# Substitutions in an antibody Fv against an Elizabethkingia protein

The target is the poly A polymerase head domain-containing protein from Elizabethkingia.

Target sequence: MEPKQDKLFQDLEIFDNPLLNEYCDHIYNSLADNFGNTSGIILGGSVARVLDGLTGYEPKDVDFIIKDQYVYRFFQANVRILFPEFSIVEDNMRIIIFTGIVAIELWKGGTIYATQEKLYKNKLSYIV

Starting Fv, numbered sequentially along each chain: VH: QVQLQESGPGLVAPSQSLSITCTVSGFSLTSYSMNWVRQPPGKGLEWLGMIKRRGTTAYNSALKSRLSISKDNSKSQVFLKMNSLHTDDTARYYCARNHILFALYWGQGTTLTVSS VL: DIVLTQSPASLSASVGETVTITCRASGNIYGLLAWYQQKQGKSPQLLVYYADDLADGVPSRFSGSGSGTQYSLKINSLQPEDFGSYYCQHGNLLLATFGGGTKLEIK

Computed backbone of the complex, before any changes:
Amino acid sequence: MEPKQDKLFQDLEIFDNPLLNEYCDHIYNSLADNFGNTSGIILGGSVARVLDGLTGYEPKDVDFIIKDQYVYRFFQANVRILFPEFSIVEDNMRIIIFTGIVAIELWKGGTIYATQEKLYKNKLSYIV
Amino acid sequence: QVQLQESGPGLVAPSQSLSITCTVSGFSLTSYSMNWVRQPPGKGLEWLGMIKRRGTTAYNSALKSRLSISKDNSKSQVFLKMNSLHTDDTARYYCARNHILFALYWGQGTTLTVSS
Amino acid sequence: DIVLTQSPASLSASVGETVTITCRASGNIYGLLAWYQQKQGKSPQLLVYYADDLADGVPSRFSGSGSGTQYSLKINSLQPEDFGSYYCQHGNLLLATFGGGTKLEIK
């Protein structure tokens, strides 16, 4: 019997493409399983602005801001285990996962200037 | 108060199966990952496996074919089962709860002796 | 699979001395390394996590350091209660592993 998984992005239907919602839930579930919560990551960039009602354009990538250096190190070590099918590159500022739909980007904290944390439908934290 | 207590058979014959129970209190198994670790007499620590808060398991690759870890969240119990015991499986067996990614709370351990 | 090699396997030291224990990984572990202390007849206790963060209640004479494949535990001004065994541990999503241990004995 497979273990129960949270379906936060899937239930909220954040993206029209259900695979993209599944990939984001995979990221969040890996944090919950290993850290006990998801407070070390937050949705930012153009997706966050769409959720906040600041723009209507479809996002061209998915940006997550990693708020905790230990969570960032966790992804450095494990992102290729989490997504063995995707090409993954890293630079000084971020980890980029090429999903074939849009890129998912995991940014080091302090590299994106956003200041207001908000809660989408009382469930998903984002920052603008 | 966080408490972990292992209980097991103590003495088992070779080729038989082991079942050890870790009973926990002071926290929910739905909130924390649990590890099994053993230590043969006079030797170092050997990680056996873990069960994550949502039920996913991982095992020591050398022992994977003989191990099964499960839990009952409602009874606050984690189970270690090991088949086809050898005398080399004689050890103290610990359960441990993670803090962040590493084990902070350990049980006192229970000794298993595998002997004819 | 990552292999951890601890050195030395045993070490004798006097109270008040400074000692260093090392842990070498067979590949990059990105600082995902913990140090445990085990006193004779007792369960292990977490000392350091993430290579350099002290667990709550651990005296400041303990310190961890390292990156990549090389990691160290340093004990300044050794106290009588510090004698025992020390283990490094690494884990990723697939597995965890312990180093072979270092026994610290009083000289």
């Amino acid at each position: 019997m497979e273990p129960k998984q949270d379906k936060l992005f899937q239930d909220l239907e954040i993206f029209d493409n259900p695979l993209l919602n599944e990939y984001c839930d995979h990221i969040y579930n890996s944090l919950a399983d290993n850290f006990g919560n998801t407070s070390g990551i937050i949705l930012g960039g153009s997706v966050a602005r769409v959720l906040d009602g600041l723009t209507g354009y479809e996002p061209k990538d998915v940006d997550f801001i990693i708020k905790d250096q230990y969570v960032y190190r966790f992804f450095q070590a494990n992102v290729r285990i989490l997504f063995p099918e995707f090409s993954i590159v890293e630079d000084n500022m971020r980890i980029i996962i090429f999903t074939g739909i849009v890129a998912i980007e995991l940014w080091k904290g302090g590299t994106i200037y956003a200041t207001q944390e908000k809660l989408y439908k009382n469930k998903l934290s984002y920052i603008v | 108060q966080v408490q972990l207590q292992e209980s097991g058979p103590g003495l088992v014959a070779p080729s038989q199966s082991l079942s050890i129970t870790c009973t926990v209190s002071g926290f929910s198994l739905t909130s924390y990952s649990m590890n099994w670790v053993r230590q043969p007499p006079g030797k170092g620590l050997e990680w056996l496996g873990m069960i994550k808060r949502r039920g996913t398991t991982a095992y020591n690759s050398a022992l994977k074919s003989r191990l099964s870890i499960s839990k009952d969240n409602s009874k606050s119990q984690v189970f270690l089962k090991m088949n086809s015991l050898h005398t080399d499986d004689t050890a103290r067996y610990y359960c441990a709860r993670n803090h962040i990614l590493f084990a902070l709370y350990w049980g006192q351990g229970t000794t298993l002796t595998v002997s004819s | 699979d990552i292999v951890l090699t601890q050195s030395p396997a045993s070490l004798s030291a006097s109270v008040g001395e400074t000692v260093t224990i090392t842990c070498r990984a067979s590949g990059n572990i990105y600082g995902l390394l913990a140090w445990y202390q085990q006193k004779q007849g007792k369960s292990p206790q977490l000392l350091v996590y993430y290579a350099d963060d002290l667990a709550d209640g651990v005296p400041s004479r303990f310190s961890g350091s390292g990156s990549g494949t090389q990691y160290s535990l340093k004990i300044n001004s050794l106290q009588p209660e510090d004698f025992g065994s020390y283990y490094c541990q690494h884990g990723n999503l697939l597995l965890a592993t312990f180093g072979g241990g270092t026994k610290l004995e009083i000289k």

Every structure and outcome here is a computed prediction about the interface, not a laboratory measurement.

1. Predicted binding by the heavy-chain R54K variant resembles that of the running best, here the starting design. The arginine forms salt bridges with target D6 and D33. Lysine keeps the bridge to D33, loses the one to D6 and rests against target Q5, while heavy-chain R53 loses its packing against target A32. Keeping a positive charge near D33 may be enough to make up for these differences. The substitution is not carried forward.

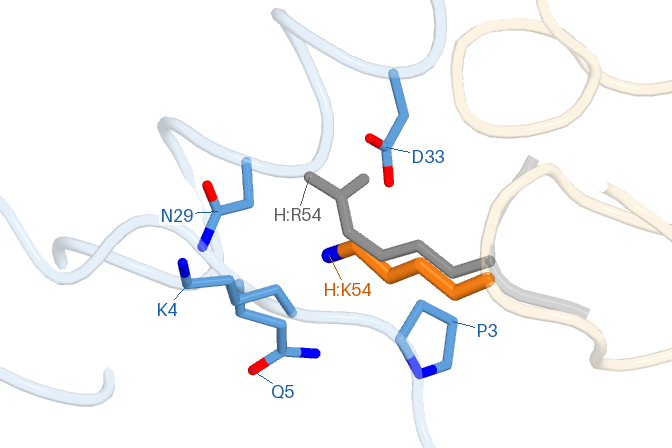
Heavy-chain R54K near target P3, K4, Q5, N29 and D33, with the old binder laid onto the new pose, the old side chain gray, the new one orange and target residues blue. These views use one predicted model apiece and draw its polar contacts as dashes; a bond that most other predictions lack is treated as absent in the text.

2. Here light-chain Y30D is examined, and it diminishes predicted binding. The tyrosine, in CDR-L1, lies against Q76 and A77 on a target helix. With aspartate there is no reliable placement from which to read new contacts. A short, charged side chain probably cannot replace the broad surface that the ring offers the helix. Tyrosine stays.

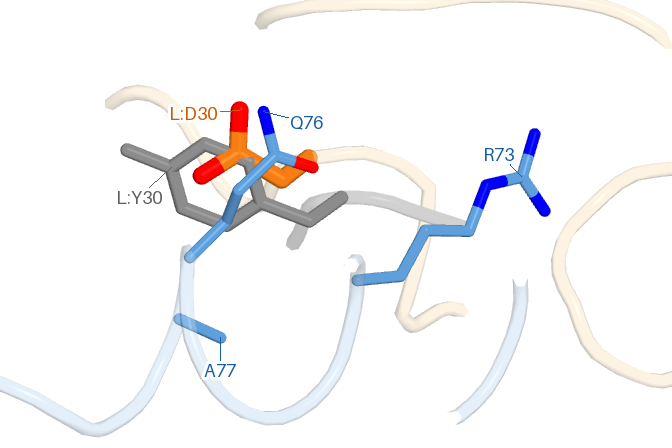
Light-chain Y30D with target R73, Q76 and A77.

3. If heavy-chain I100G is made, binding is expected to be comparable. The isoleucine, in CDR-H3, contacts target F35, whereas glycine forms a backbone-to-backbone hydrogen bond with target N34. Light-chain Y50 now reaches F35, and light-chain D52 gains a hydrogen bond to target Y70 and a salt bridge with target R73. Light-chain D53 loses its hydrogen bond to Y70, and heavy-chain R53 its packing against target A32. The gains may offset the losses, and the running best is unchanged.

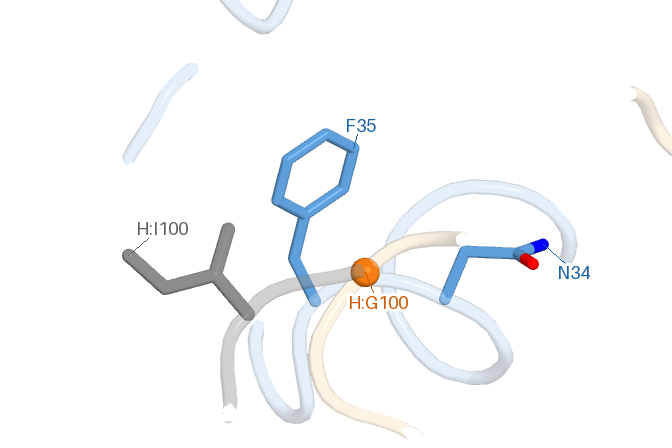
Heavy-chain I100G with target N34 and F35.

4. Modelled binding by the light-chain Y30L variant trails that of the running best. Tyrosine covers target Q76 and A77, but with leucine the binding arrangement is uncertain. Since leucine is uncharged, the earlier result with aspartate is unlikely to reflect charge alone, and the size or flatness of the ring may matter. The substitution is dropped.

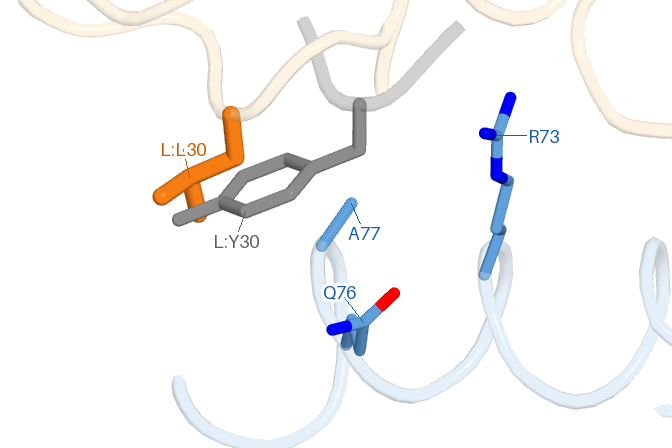
Light-chain Y30L with target R73, Q76 and A77.

5. Here heavy-chain I100L is examined, and it enhances predicted binding. Isoleucine sits firmly against target F35, while leucine only grazes it, so the contacts do not explain the gain. Leucine branches one carbon farther from the backbone, which might suit the shape of CDR-H3, but that is conjecture. This variant becomes the running best.

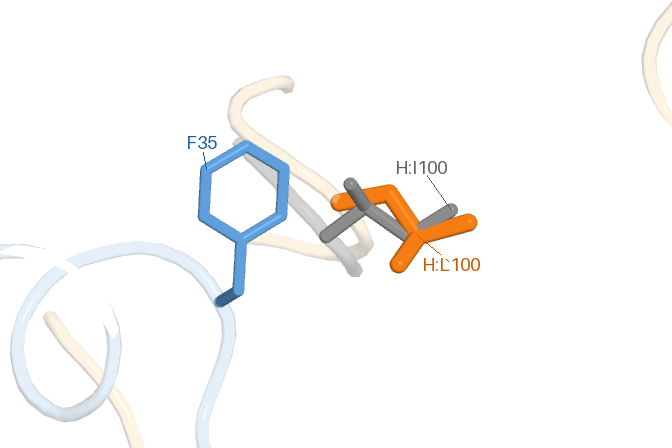
Heavy-chain I100L with target F35.

6. If light-chain L94M is made, binding is predicted to be comparable. Both leucine and methionine rest on target I81 from this position in CDR-L3. The two are nonpolar and similar in size, and the contact seems to accept either a branched or an unbranched chain. Leucine is retained.

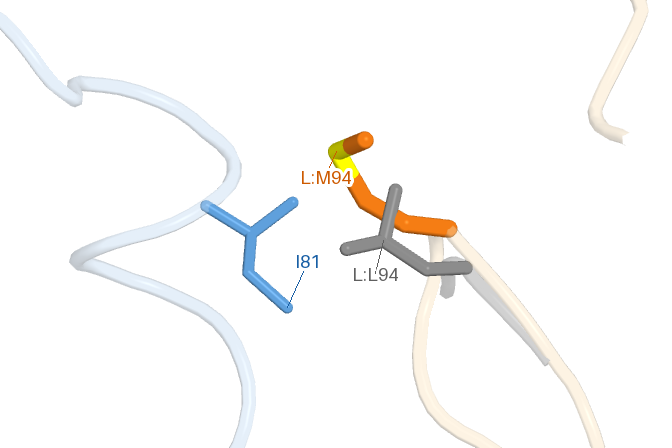
Light-chain L94M with target I81.

7. Predicted binding by the light-chain Y30D variant, now made alongside heavy-chain L100, falls far behind that of the running best. In this background the tyrosine contacts target R73 as well as Q76 and A77. Aspartate could in principle pair with the arginine, yet no dependable arrangement emerges. A nearby opposite charge appears to be a poor substitute for the ring's packing, and tyrosine is kept.

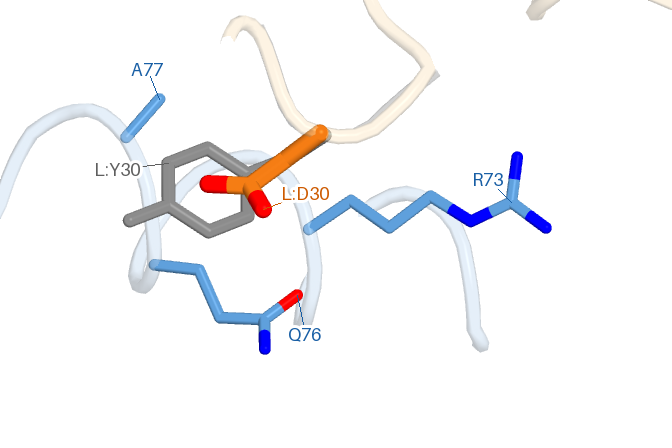
Light-chain Y30D with target R73, Q76 and A77, the variant laid onto the earlier design's pose.

8. Here heavy-chain L101I is examined, and computed binding is essentially unaffected. The leucine, in CDR-H3, fits against target N34, F35 and F74. Isoleucine keeps the first two contacts but no longer reaches F74, and heavy-chain R54 gains a hydrogen bond to target N29. Either aliphatic side chain seems to suit this partly aromatic patch, perhaps with the new bond compensating for the lost contact. Leucine remains.

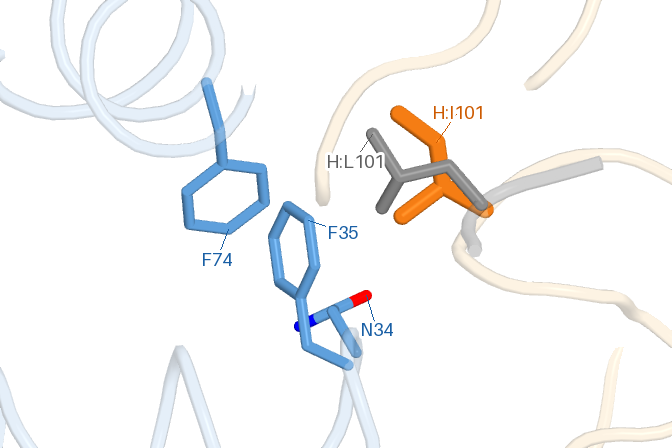
Heavy-chain L101I with target N34, F35 and F74.

9. If light-chain Y30L is made in the design carrying heavy-chain L100, binding is expected to be far poorer. The tyrosine spans target R73, Q76 and A77, and with leucine the prediction again fails to settle on a placement. Hydrophobicity alone appears insufficient. An aromatic ring can lie along an arginine side chain and the neighbouring helix surface in a way that leucine may not match. The variant is set aside.

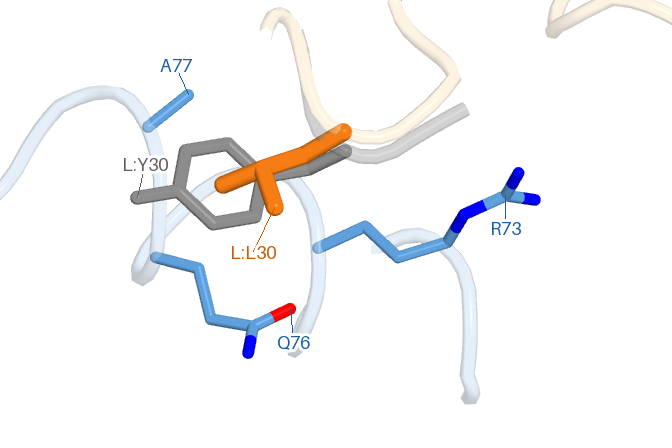
Light-chain Y30L beside target R73, Q76 and A77.

10. Modelled binding by the heavy-chain K52Y variant surpasses that of the running best. The lysine, in CDR-H2, only brushes target D33 and N34, and forms no salt bridge despite its charge. Tyrosine packs against D33, although light-chain N92 and L93 lose contact with target I81. The gain may come from the added packing, or from removing an unpaired positive charge beside heavy-chain R53 and R54. The substitution is carried forward.

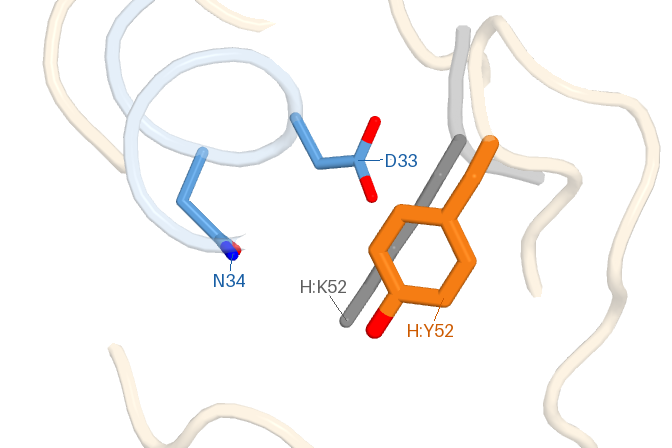
Heavy-chain K52Y with target D33 and N34.

11. Here light-chain Y30N is examined, and it greatly diminishes predicted binding. The tyrosine's contacts with target R73, Q76 and A77 give way to an arrangement too uncertain to interpret. Acidic, aliphatic and neutral polar replacements have now all fared worse, which suggests a need for something they all lack, most plausibly the large aromatic ring. Tyrosine stays.

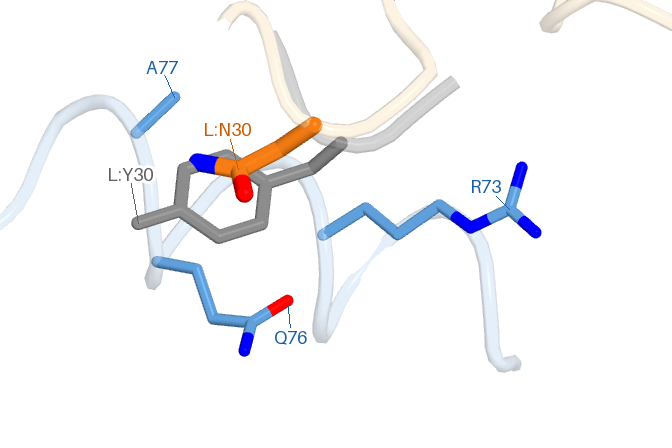
Light-chain Y30N with target R73, Q76 and A77.

12. If light-chain L32W is made, binding is predicted to be poorer. The leucine, in CDR-L1, contacts target R73 and F74. Tryptophan keeps both contacts and adds a hydrogen bond to the R73 backbone, but the Fv shifts on the target. Light-chain N92 gains contact with target I81, while heavy-chain S33 loses its hydrogen bond to the target D33 backbone. Heavy-chain R53 also loses a salt bridge with target D6 and a hydrogen bond to target N29. The bulkier ring seems to gain locally at the heavy chain's expense, and it is not kept.

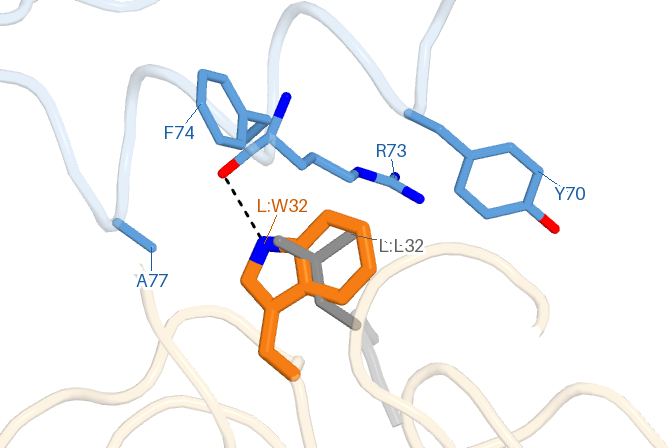
Light-chain L32W with target Y70, R73, F74 and A77.

13. Computed binding by the light-chain L93W variant trails that of the running best. The leucine, in CDR-L3, nestles among target F74, N78 and L82, and its backbone hydrogen-bonds to N78. Tryptophan keeps that bond and the F74 and N78 contacts, but exchanges L82 for target N34 and I81. Light-chain N92 also gains a hydrogen bond to N78. The added contacts bring no net benefit, possibly because leucine fits the surface near L82 better than a rigid indole does. Leucine is retained.

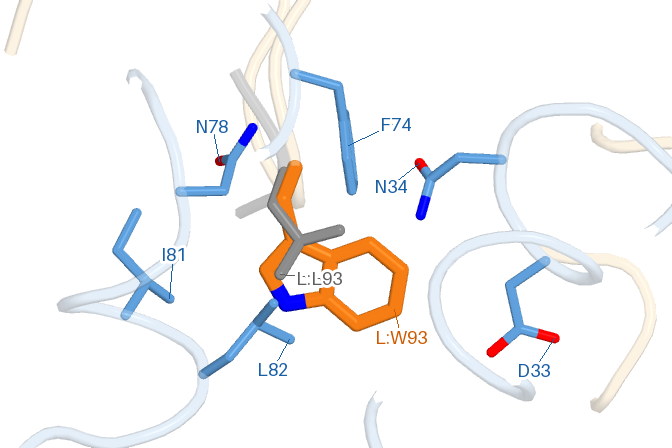
Light-chain L93W with target D33, N34, F74, N78, I81 and L82.

14. Here heavy-chain Y52N is examined, and it enhances modelled binding. Where tyrosine leans on target D33, asparagine hydrogen-bonds to it. Heavy-chain L100 now packs against target F35, and light-chain N92 and L93 regain target I81. In exchange, heavy-chain R53 loses its hydrogen bond to target N29, heavy-chain R54 its contact with target D6, and heavy-chain L101 its backbone hydrogen bond with target N34. A compact hydrogen-bond donor may suit D33 better than lysine or tyrosine while letting nonpolar contacts close up elsewhere. This variant becomes the running best.

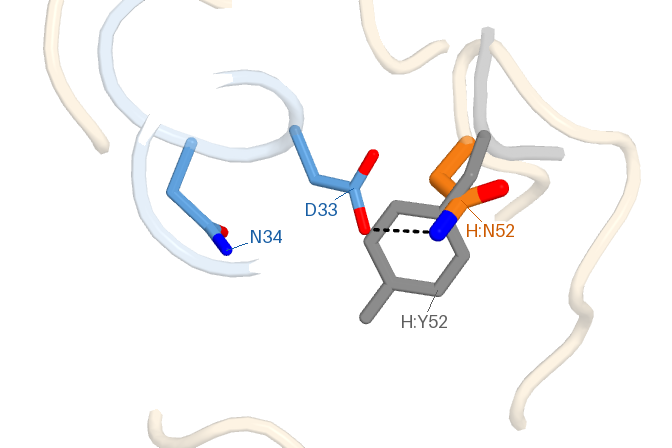
Heavy-chain Y52N with target D33 and N34.

15. If heavy-chain R54N is made, binding is expected to be far poorer. The arginine, in CDR-H2, lies against target N29 and forms a salt bridge with target D33. Asparagine makes no consistent contact with the target. Since lysine is tolerated in the starting design, this position probably needs a long, positively charged side chain to reach and pair with D33. Arginine stays.

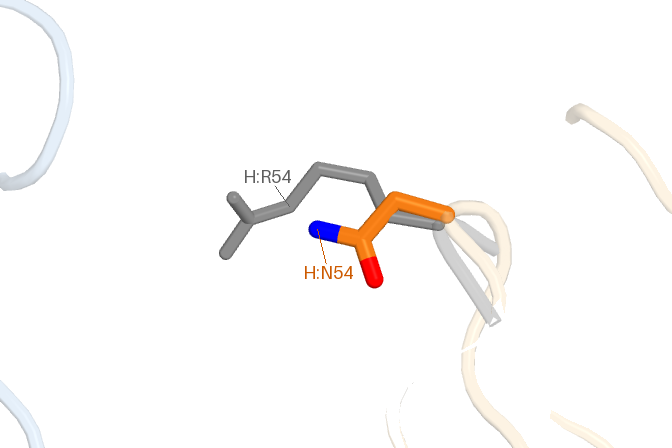
Heavy-chain R54N, with the old binder laid onto the new pose and no target residue near enough to be drawn.

16. Predicted binding by the light-chain G31E variant resembles that of the running best. The glycine, in CDR-L1, hardly reaches target R73. Glutamate lies against that arginine and forms a salt bridge with it, while heavy-chain L100 loses its packing against target F35. That loss, or the cost of stripping water from two charged groups, may cancel the benefit of the bridge. The substitution is not carried forward.

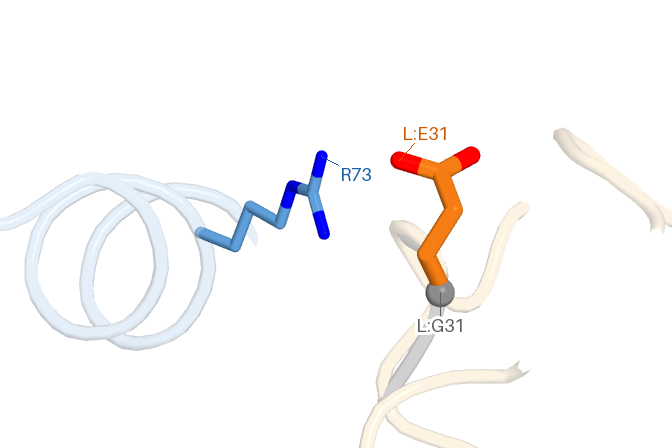
Light-chain G31E with target R73.

17. Here heavy-chain N52F is examined, and it diminishes predicted binding. Phenylalanine rests on target D33 but cannot supply asparagine's hydrogen bond. Heavy-chain R53 and L101 gain hydrogen bonds to the backbone of target A32 and N34, respectively. However, heavy-chain L100 loses its packing against target F35, and light-chain N92 and L93 lose target I81. The pattern resembles that with tyrosine, supporting the inference that a small polar side chain fits here better than a ring. Asparagine is kept.

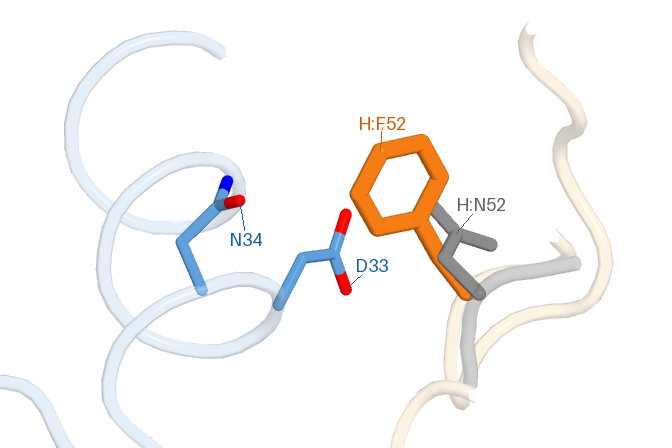
Heavy-chain N52F with target D33 and N34.

The best design overall is variant 14, which carries heavy-chain I100L and K52N, the latter reached by way of tyrosine. Its light chain is unchanged. It is predicted to bind far better than the starting design, and its interface is modelled with confidence.

Final sequence: VH: QVQLQESGPGLVAPSQSLSITCTVSGFSLTSYSMNWVRQPPGKGLEWLGMINRRGTTAYNSALKSRLSISKDNSKSQVFLKMNSLHTDDTARYYCARNHLLFALYWGQGTTLTVSS VL: DIVLTQSPASLSASVGETVTITCRASGNIYGLLAWYQQKQGKSPQLLVYYADDLADGVPSRFSGSGSGTQYSLKINSLQPEDFGSYYCQHGNLLLATFGGGTKLEIK

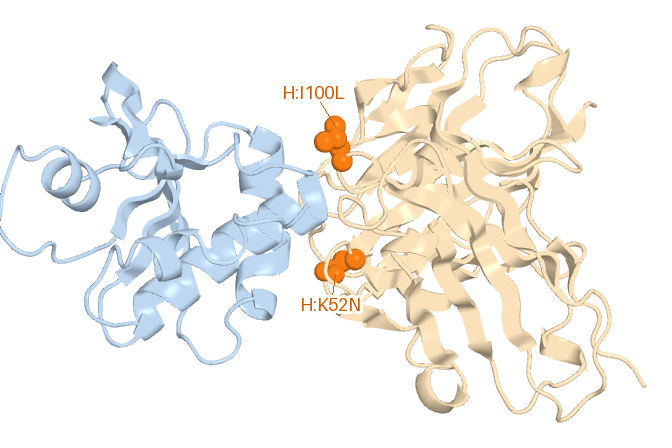
The whole final complex, with the target pale blue, the binder pale orange and the substituted side chains, heavy-chain N52 and L100, as orange spheres.

Against this target, the predictions favor a binder that meets the acidic patch at D6 and D33 with polar and basic residues, and covers the nearby helical surface with nonpolar ones. On the heavy chain, N52 hydrogen-bonds to target D33, R53 forms salt bridges with target D6 and D33, and R54 also pairs with D33. Position 52 does best with a small hydrogen-bond donor, and position 54 with a long, positively charged side chain. Heavy-chain L100 and L101 cover target F35, with L101 also reaching target N34 and F74. Leucine is preferred to isoleucine at position 100, while either serves at 101.

On the light chain, the predictions favor tyrosine at position 30, against target R73, Q76 and A77. They favor leucine at 32, against target R73, and at 93, against target F74, N78, I81 and L82. Position 94 accepts leucine or methionine beside I81. Light-chain Y50 and D53 engage target Y70, and light-chain N92 touches I81, though no substitution tests these positions.

The changes to avoid are smaller, nonaromatic residues at light-chain 30, tryptophan at light-chain 32 or 93, a short neutral residue at heavy-chain 54, and a ring in place of heavy-chain N52. An added hydrogen bond or salt bridge does not by itself improve predicted binding, and has to be weighed against the contacts lost elsewhere in the interface.